# Variants of a three-helix-face minibinder against a glutamine amidotransferase domain

The target is a glutamine amidotransferase domain-containing protein, and the binder is a 92-residue minibinder. Every structure, contact and binding effect described here is computed, not measured.

Target sequence: MRPNIGISLRITYAKDYDEKRDSLSHDWPKLMEKLGVNIVFIPNSLKNVHSYLTELNLSGFIISGGDNVGDDVERDKTEIEMIKFATKNKIPLFGVCRGMQIINKFFDGTVSVNEKSNHVGKHHTVNIVNRNFFRFFKNRNAKVNSFHNNLIYTENLGCDLIPFATVSGDGTVEGFFHKFFPIIGVMWHPERRTTLESKTLLKHFFVKNPLFIH
Starting binder sequence: GAEERKAELRREIAEALAELERVRRENPGVTPEMRRLVRRIARLLKRLRRIDEADGRDGATLRSFSSIVHSFIKDLPDLMNIFLDVKYSDSD

Computed backbone of the complex, before any changes:
């Protein structure tokens, strides 16, 4: 049986009228198919997210990217419930870009806005700084895409979040994992022009052995 | 003031954590006392978080205490449920 992975959704609006929609890039279903997993959408409009998650037999969670934390209260609430549920039940959870940022906030970290960010619309190099992650990257210096204005500095990491990828010279964290729970966050978008490294990391985390991070 | 309130919260949290460690050392399983202590610690941390947020202050002390709690409860699901339920409740 293929694992069922719950994924959070971006809130968007109809082009010409005020209708909220839950949206997900086609990049995600395409990537999930390559990983050999099923995708399950977690709606932002539910009053009782906990009951919904309890009744699904989910093997993992993805907190998707796009927009900023705080832009949509319904999305934030839904994603907090997903992180809470995953933490309680030790279910693998992976946050992407904004998803990394809301995980950081969940563990009492802070996120900084950089109006002059060198991280938007560019590829940049991150240093892989944790040996448990070395096998997923060809080199200790890996190229990743960058589509974000928000930064997480090492000193502002949430409780028990440990860096595995950093940018040299500016003290920013581009990837972390949790010391005790099977939780990973990355600031890049593995679903966009997926690299072999990102595919291998996600497959190992959701399909093989999430405990490799410990 | 806020600094005095935070100092008192830090003392109460430290005392409750010390008591939790003592009870754990004396008992191999999860006890009603441990449940009560974890609930109390979670409420105290929630109040500390609210003060830090209102002040715009960095939560380094909050994160330090939370780390101690997480280390303690990571393999104790009953206590984990209590801690997270209190942390993310709308009351208290």
């Amino acid at each position: 049986m293929r694992p069922n992975i719950g994924i959070s959704l971006r809130i968007t609006y109809a082009k010409d009228y005020d209708e909220k929609r839950d949206s997900l890039s086609h990049d995600w279903p395409k990537l999930m198919e390559k990983l050999g997993v099923n995708i399950v959408f977690i709606p932002n409009s539910l009053k009782n997210v906990h009951s919904y998650l309890t009744e699904l037999n989910l093997s993992g969670f993805i907190i998707s990217g796009g927009d900023n934390v705080g832009d949509d209260v319904e999305r934030d609430k839904t994603e907090i419930e997903m992180i809470k549920f995953a933490t309680k039940n030790k279910i693998p959870l992976f946050g992407v870009c904004r998803g990394m940022q809301i995980i950081n906030k969940f563990f009492d970290g802070t996120v900084s806005v950089n109006e002059k960010s060198n991280h938007v619309g560019k590829h940049h190099t991150v240093n892989i700084v944790n040996r448990n992650f070395f096998r997923f990257f060809k080199n200790r210096n890996a190229k990743v895409n960058s589509f974000h204005n928000n930064l997480i500095y090492t000193e502002n990491l949430g409780c028990d979040l440990i860096p595995f990828a950093t940018v040299s010279g500016d003290g920013t964290v581009e990837g972390f994992f949790h010391k005790f729970f099977p939780i990973i966050g990355v600031m890049w978008h593995p679903e966009r022009r997926t690299t072999l490294e990102s595919k291998t990391l996600l497959k190992h985390f959701f399909v093989k052995n999430p405990l490799f991070i410990h | 003031g806020a600094e005095e309130r935070k100092a008192e919260l830090r003392r109460e949290i430290a005392e409750a954590l010390a008591e939790l460690e003592r009870v754990r050392r004396e008992n191999p399983g999860v006890t009603p006392e441990m449940r009560r202590l974890v609930r109390r610690i979670a409420r105290l941390l929630k109040r500390l978080r609210r003060i830090d947020e209102a002040d715009g202050r960095d939560g380094a002390t909050l994160r330090s205490f939370s780390s101690i709690v997480h280390s303690f409860i990571k393999d104790l699901p009953d206590l984990m449920n209590i801690f997270l339920d209190v942390k993310y409740s709308d009351s208290d």

The modelled site on the target mixes three kinds of surface. Lysines K84, K88 and K90 give it positive charge; D108, E155 and D160 give it negative charge; and F106, F107, F180 and F181 offer aromatic surface, with I80 and T87 nearby. The binder meets it mainly through helices 3 and 4, with R49 reaching in from helix 2. In the starting model, binder R49 and K87 form salt bridges with target D108, while binder D75 and D85 pair with target lysines. Binder L84 and Y88 supply much of helix 4's less polar contact. The starting design is the first current lead, and each variant below is compared with the lead at that point.

1. What happens when D58E/S67D/L84Q changes a loop, helix 3 and helix 4 together? The variant is predicted to impair binding severely, so the starting design stays the lead. In the lead, binder D58 only grazes target N156, S67 hydrogen-bonds to target D160, and L84 packs against target K84, T87 and K88. The variant is not placed reliably at the site, so its new contacts can't be read. One likely problem is S67D, which sets a negative charge near the negative D160, but the three edits aren't separated here and none can be blamed alone.

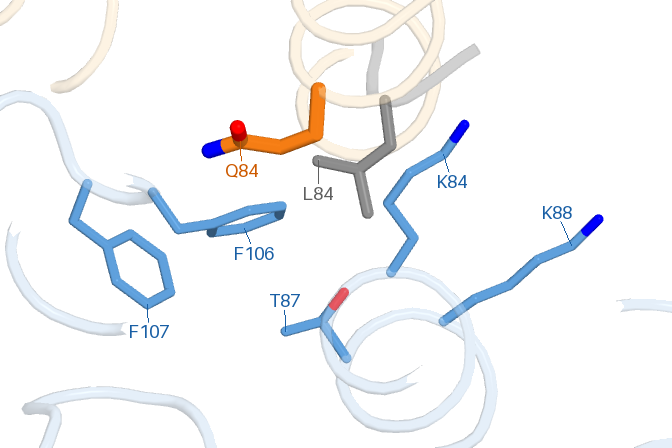
Close-up of the L84Q edit, with the old side chain in gray, the new one in orange and target residues K84, T87, K88, F106 and F107 in blue. Here and below, any dashes link polar atoms that lie close in one sampled model; the text goes by what most predictions agree on, which may be fewer bonds.

2. What does F72L do on helix 3, trading an aromatic side chain for a smaller greasy one? It is predicted to be harmless, with no real change, and the lead stays as it is. Neither F72 nor L72 holds a steady contact with the target, which fits the flat result. Elsewhere, binder K87 loses its hydrogen bond to the backbone of target F106, yet the prediction barely moves.

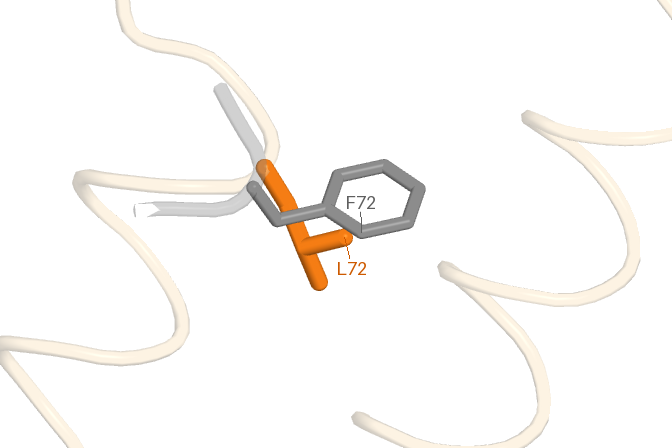
Close-up of the F72L edit, where no target residue is close enough to be drawn.

3. How does the lead respond to R63A, which cuts a long, charged helix 3 side chain down to a methyl group? The edit is computed to be strongly unfavorable and is not kept. R63 hydrogen-bonds to the backbone of target D108 and L157 and packs against D108, G158 and C159; A63 keeps only the C159 contact. Binder S66 gains a hydrogen bond to D108, while K87 loses its bond to the backbone of F106. The likely reason is that alanine has neither the reach nor the polar group to replace arginine's contacts.

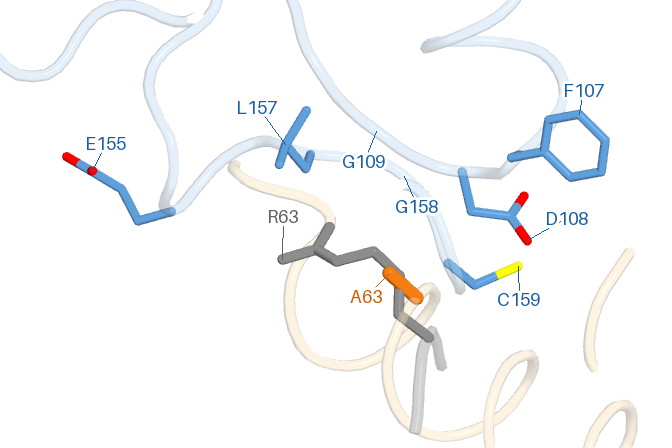
Close-up of the R63A edit, with target residues F107, D108, G109, E155, L157, G158 and C159.

4. Can R49Y/K74F/D85E rework helices 2, 3 and 4 at once? The variant is expected to hurt binding badly, and the lead is unchanged. In the lead, binder R49 forms a salt bridge with target D108, D85 forms salt bridges with K84 and K88, and K74 packs on F180 while its backbone hydrogen-bonds to K90. No dependable pose shows what replaces them. R49Y removes a positive charge that faces D108, which may contribute, but the three effects can't be told apart.

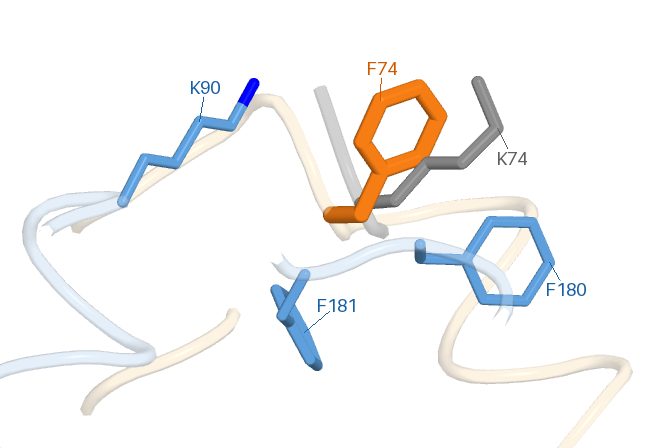
Close-up of the K74F edit, with target residues K90, F180 and F181.

5. What if helix 4 carries Y88Q, a polar side chain with no ring? It is inferior by the score, by a plain margin, so Y88 remains. The lead's tyrosine packs against target I80 and F106 and hydrogen-bonds to the backbone of F106. Glutamine keeps that hydrogen bond and some F106 packing but loses I80, and binder K87 loses its own bond to the F106 backbone. The hydrogen bond at 88 survives, so the missing aromatic surface is the likelier cost.

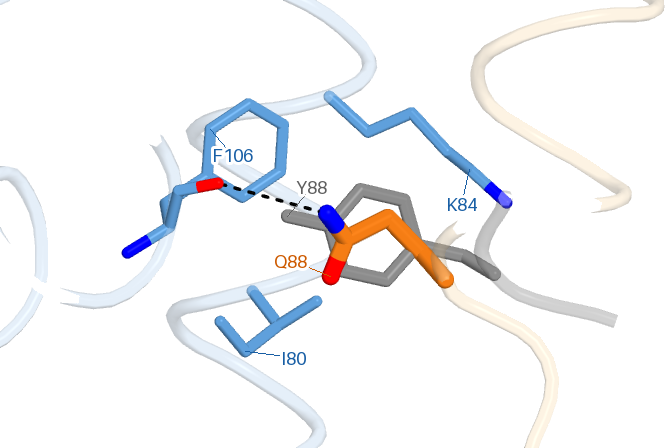
Close-up of the Y88Q edit, with target residues I80, K84 and F106.

6. And K87V, one position earlier on the same helix? It is predicted to be very harmful, and K87 stays in the lead. This lysine forms a salt bridge with target D108 and hydrogen-bonds to the backbone of F106. The variant has no trustworthy placement at the site. Valine has no charge and can't form either interaction through its side chain, which probably accounts for much of the loss.

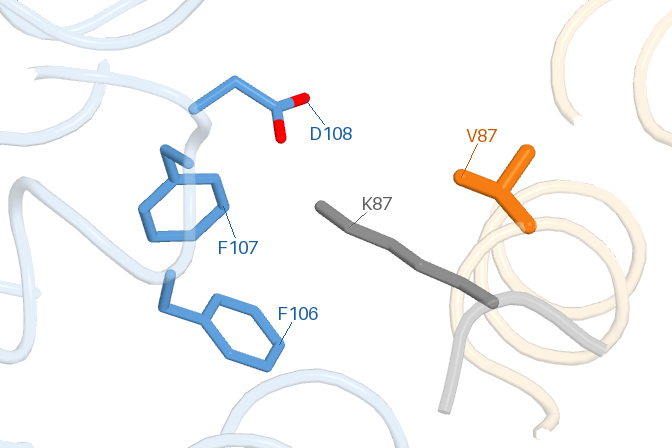
Close-up of the K87V edit, with target residues F106, F107 and D108.

7. Does L62A, a smaller nonpolar side chain on helix 3, make a difference? A large one: it is predicted to impair binding heavily, and the edit is dropped. L62 packs against target D108, whereas A62 has no steady contact with the target. Binder R63 also loses its hydrogen bond to the backbone of L157 and its packing on C159. Alanine is probably too small to fill leucine's place, and the neighbouring arginine's contacts weaken with it.

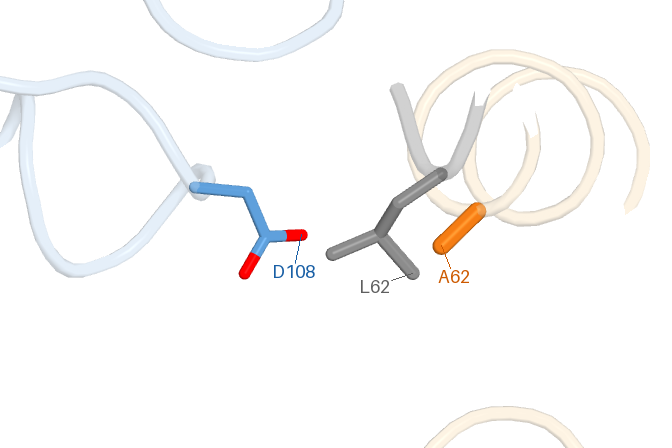
Close-up of the L62A edit, with target residue D108.

8. What does D58S do in the loop, where it replaces a charge with a small polar group? It makes essentially no difference by the prediction, so the lead stands. D58 has only a marginal contact with target N156, and S58 has no steady one. With so little contact to lose, a neutral result is unsurprising.

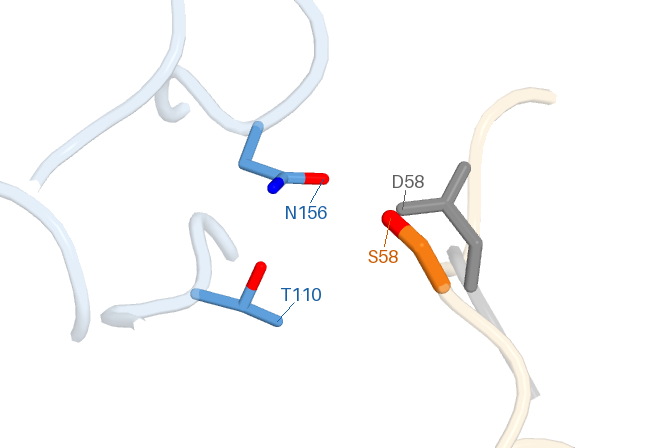
Close-up of the D58S edit, with target residues T110 and N156.

9. What follows from K74M, which swaps a charged helix 3 side chain for an uncharged one of similar length? The edit is computed to be unfavorable, and K74 is retained. Position 74's own listed contacts don't change: its backbone still hydrogen-bonds to target K90 and it still packs on F180. The losses lie elsewhere, where binder K87 gives up its hydrogen bond to the F106 backbone and Y88 its packing on I80. The contacts don't show why this edit would cause them.

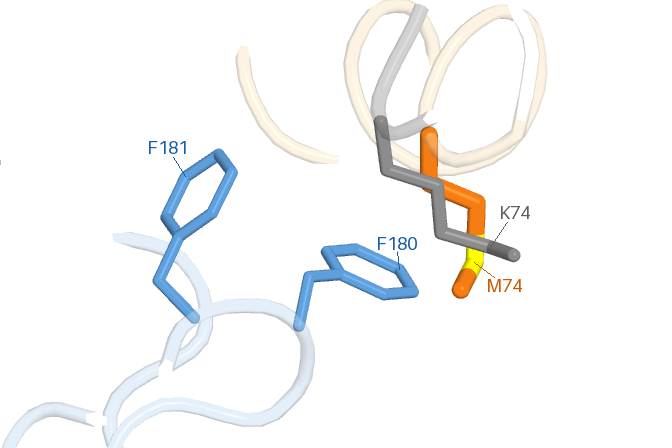
Close-up of the K74M edit, with target residues F180 and F181.

10. How does helix 4 take L84R, a long, positively charged side chain in place of leucine? It is predicted to impair binding severely, leaving the lead unchanged. Binder L84 packs against target K84, T87 and K88, while the arginine variant has no pose worth trusting. The plausible reason is charge: the edit brings a positive group towards two positive lysines.

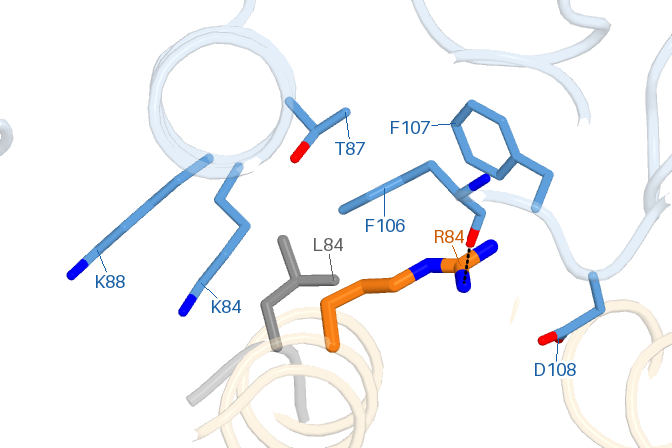
Close-up of the L84R edit, with target residues K84, T87, K88, F106, F107 and D108.

11. What about N81S, a smaller polar side chain on helix 4? It is expected to help, by a plain margin, and the variant becomes the current lead. Both N81 and S81 pack on target K88, and no other listed contact changes. The contacts therefore don't explain the gain.

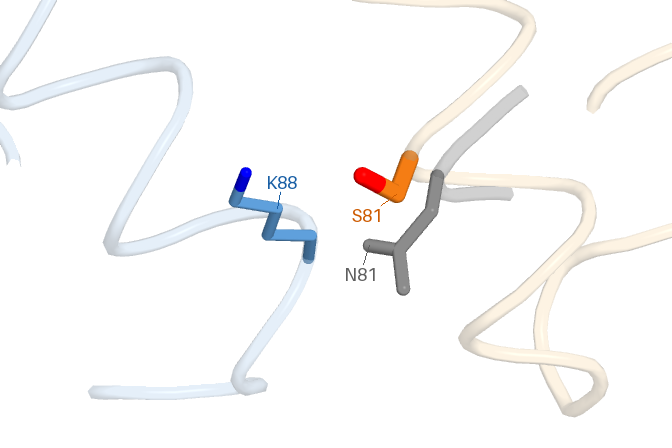
Close-up of the N81S edit, with target residue K88.

12. With S81 now in the lead, what does Y88K do? It is predicted to be very harmful, and Y88 stays. The tyrosine packs on target I80 and F106 and hydrogen-bonds to the F106 backbone; the lysine variant isn't confidently docked. Lysine removes the aromatic ring and adds a positive charge in a region that includes target K84, and either could be at fault.

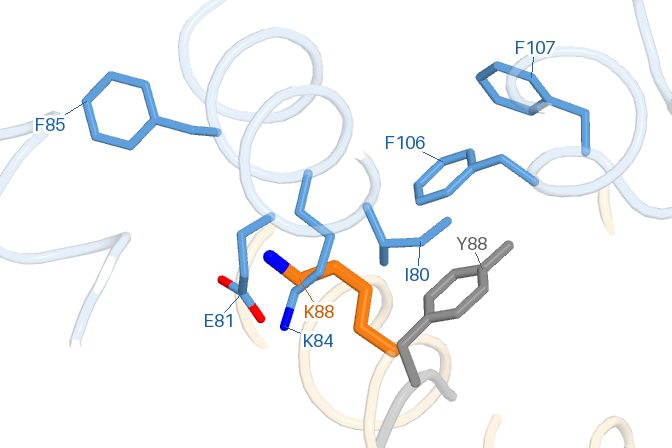
Close-up of the Y88K edit, with the variant laid onto the earlier design's pose, and target residues I80, E81, K84, F85, F106 and F107.

13. Position 84 again: what does L84F do in the S81 lead? It is predicted to improve binding plainly, and it is carried forward. In this lead, binder L84 packs on target K84, T87 and F106. F84 keeps T87 and F106, gives up K84, and adds K88 and F181. Binder R49 gains a hydrogen bond to the backbone of K105 and H70 gains packing on C159, while K74 loses its F181 contact and D85 its salt bridge with K84. A broad aromatic side chain probably suits this phenylalanine-rich part of the target.

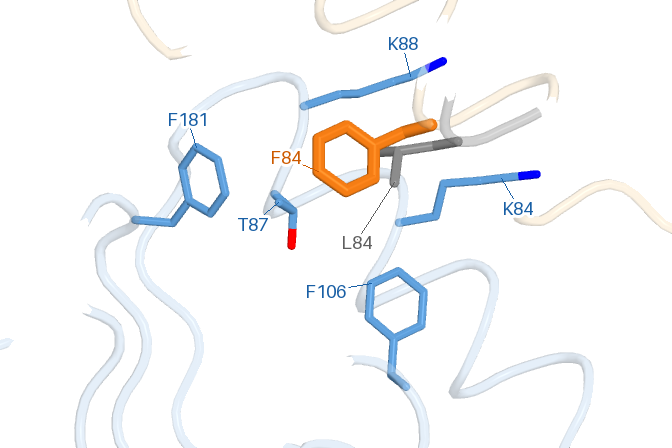
Close-up of the L84F edit, with target residues K84, T87, K88, F106 and F181.

14. What happens if Y88F removes only the tyrosine's hydroxyl? The prediction is about level, so the lead keeps Y88. The hydrogen bond to the F106 backbone goes, while F88 retains F106 packing and adds I80 and K84. Other contacts shift both ways: binder K74 regains F181, but H70 loses C159 and its hydrogen bond to D160. Added packing may offset the lost hydrogen bond.

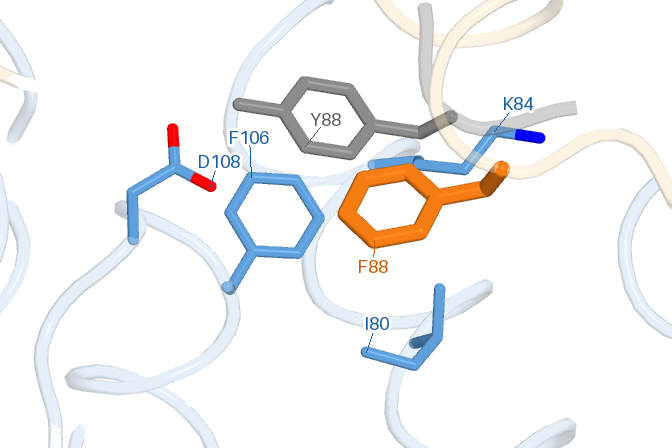
Close-up of the Y88F edit, with target residues I80, K84, F106 and D108.

15. What if that same edit comes with two others, as K74H/M80V/Y88F? This variant is superior by the score, by a plain margin, and becomes the current lead. H74 loses the backbone hydrogen bond to target K90 but packs on both F180 and F181. V80 keeps K88 and F181, gains T87 and loses K90, and F88 packs on I80, K84 and F106. Binder D85 recovers its salt bridge with K84, while D75 loses its own with K90. Since Y88F alone is neutral, the gain seems to need K74H, M80V or the combination; which one isn't settled.

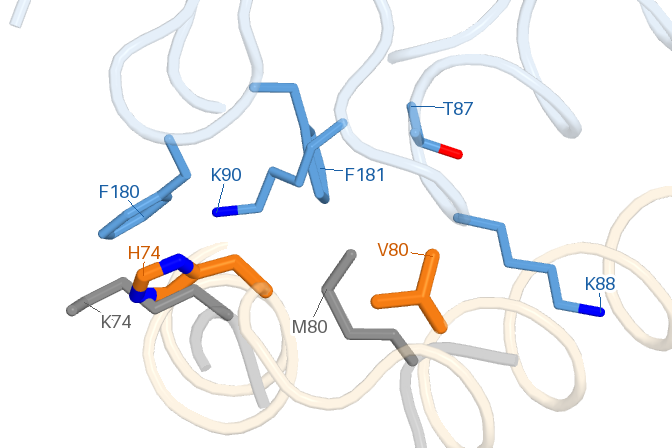
Close-up of the M80V and K74H edits, with target residues T87, K88, K90, F180 and F181.

16. Finally, how does this lead take H70R on helix 3? The edit is predicted to impair binding severely, and H70 stays. Histidine packs on target F107, C159 and F180 and hydrogen-bonds to D160. Arginine keeps F107 and F180 and forms a salt bridge with D160, but loses C159, and binder R63 loses its hydrogen bond to the D108 backbone. The new charge pair evidently doesn't compensate in the prediction, though these modest losses only partly explain so large a drop.

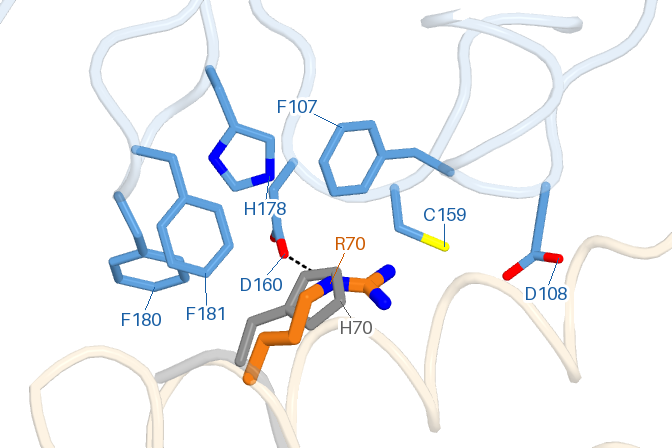
Close-up of the H70R edit, with target residues F107, D108, C159, D160, H178, F180 and F181.

The overall best design is therefore the variant from paragraph 15, which carries K74H/M80V/N81S/L84F/Y88F relative to the start and is predicted to bind far better than it.

Final binder sequence: GAEERKAELRREIAEALAELERVRRENPGVTPEMRRLVRRIARLLKRLRRIDEADGRDGATLRSFSSIVHSFIHDLPDLVSIFFDVKFSDSD

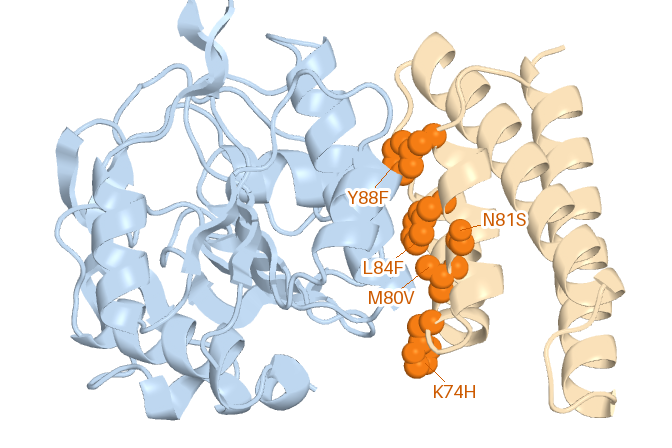
The whole final complex, with the target in pale blue, the binder in pale orange and the side chains that differ from the start as orange spheres.

What does this target want from a binder? The predictions favor a helix 4 that sets aromatic surface against I80, T87, F106 and F181. At binder position 84, phenylalanine beats leucine, and arginine fares very badly. At 88, tyrosine and phenylalanine are about equal, glutamine is worse and lysine much worse. Position 81 favors serine over asparagine, for reasons the contacts don't reveal.

Around target D108, the predictions favor keeping the positive K87, the long polar R63 and the bulk of L62. R49 also pairs with D108, but it is changed only alongside other edits, so its own weight is unknown. H70 is preferred to arginine, even though arginine can pair with D160.

Some advice stays tentative. Methionine at 74 is unfavorable in the starting design, while histidine at 74 and valine at 80 are supported only as part of a combination. S67 and D85 are likewise never tested alone. Positions 58 and 72 tolerate the single edits tried and offer little to gain by contact. Above all, avoid placing positive charge at 84 or 88, near the target's lysines, and avoid trimming the side chains that gather around D108.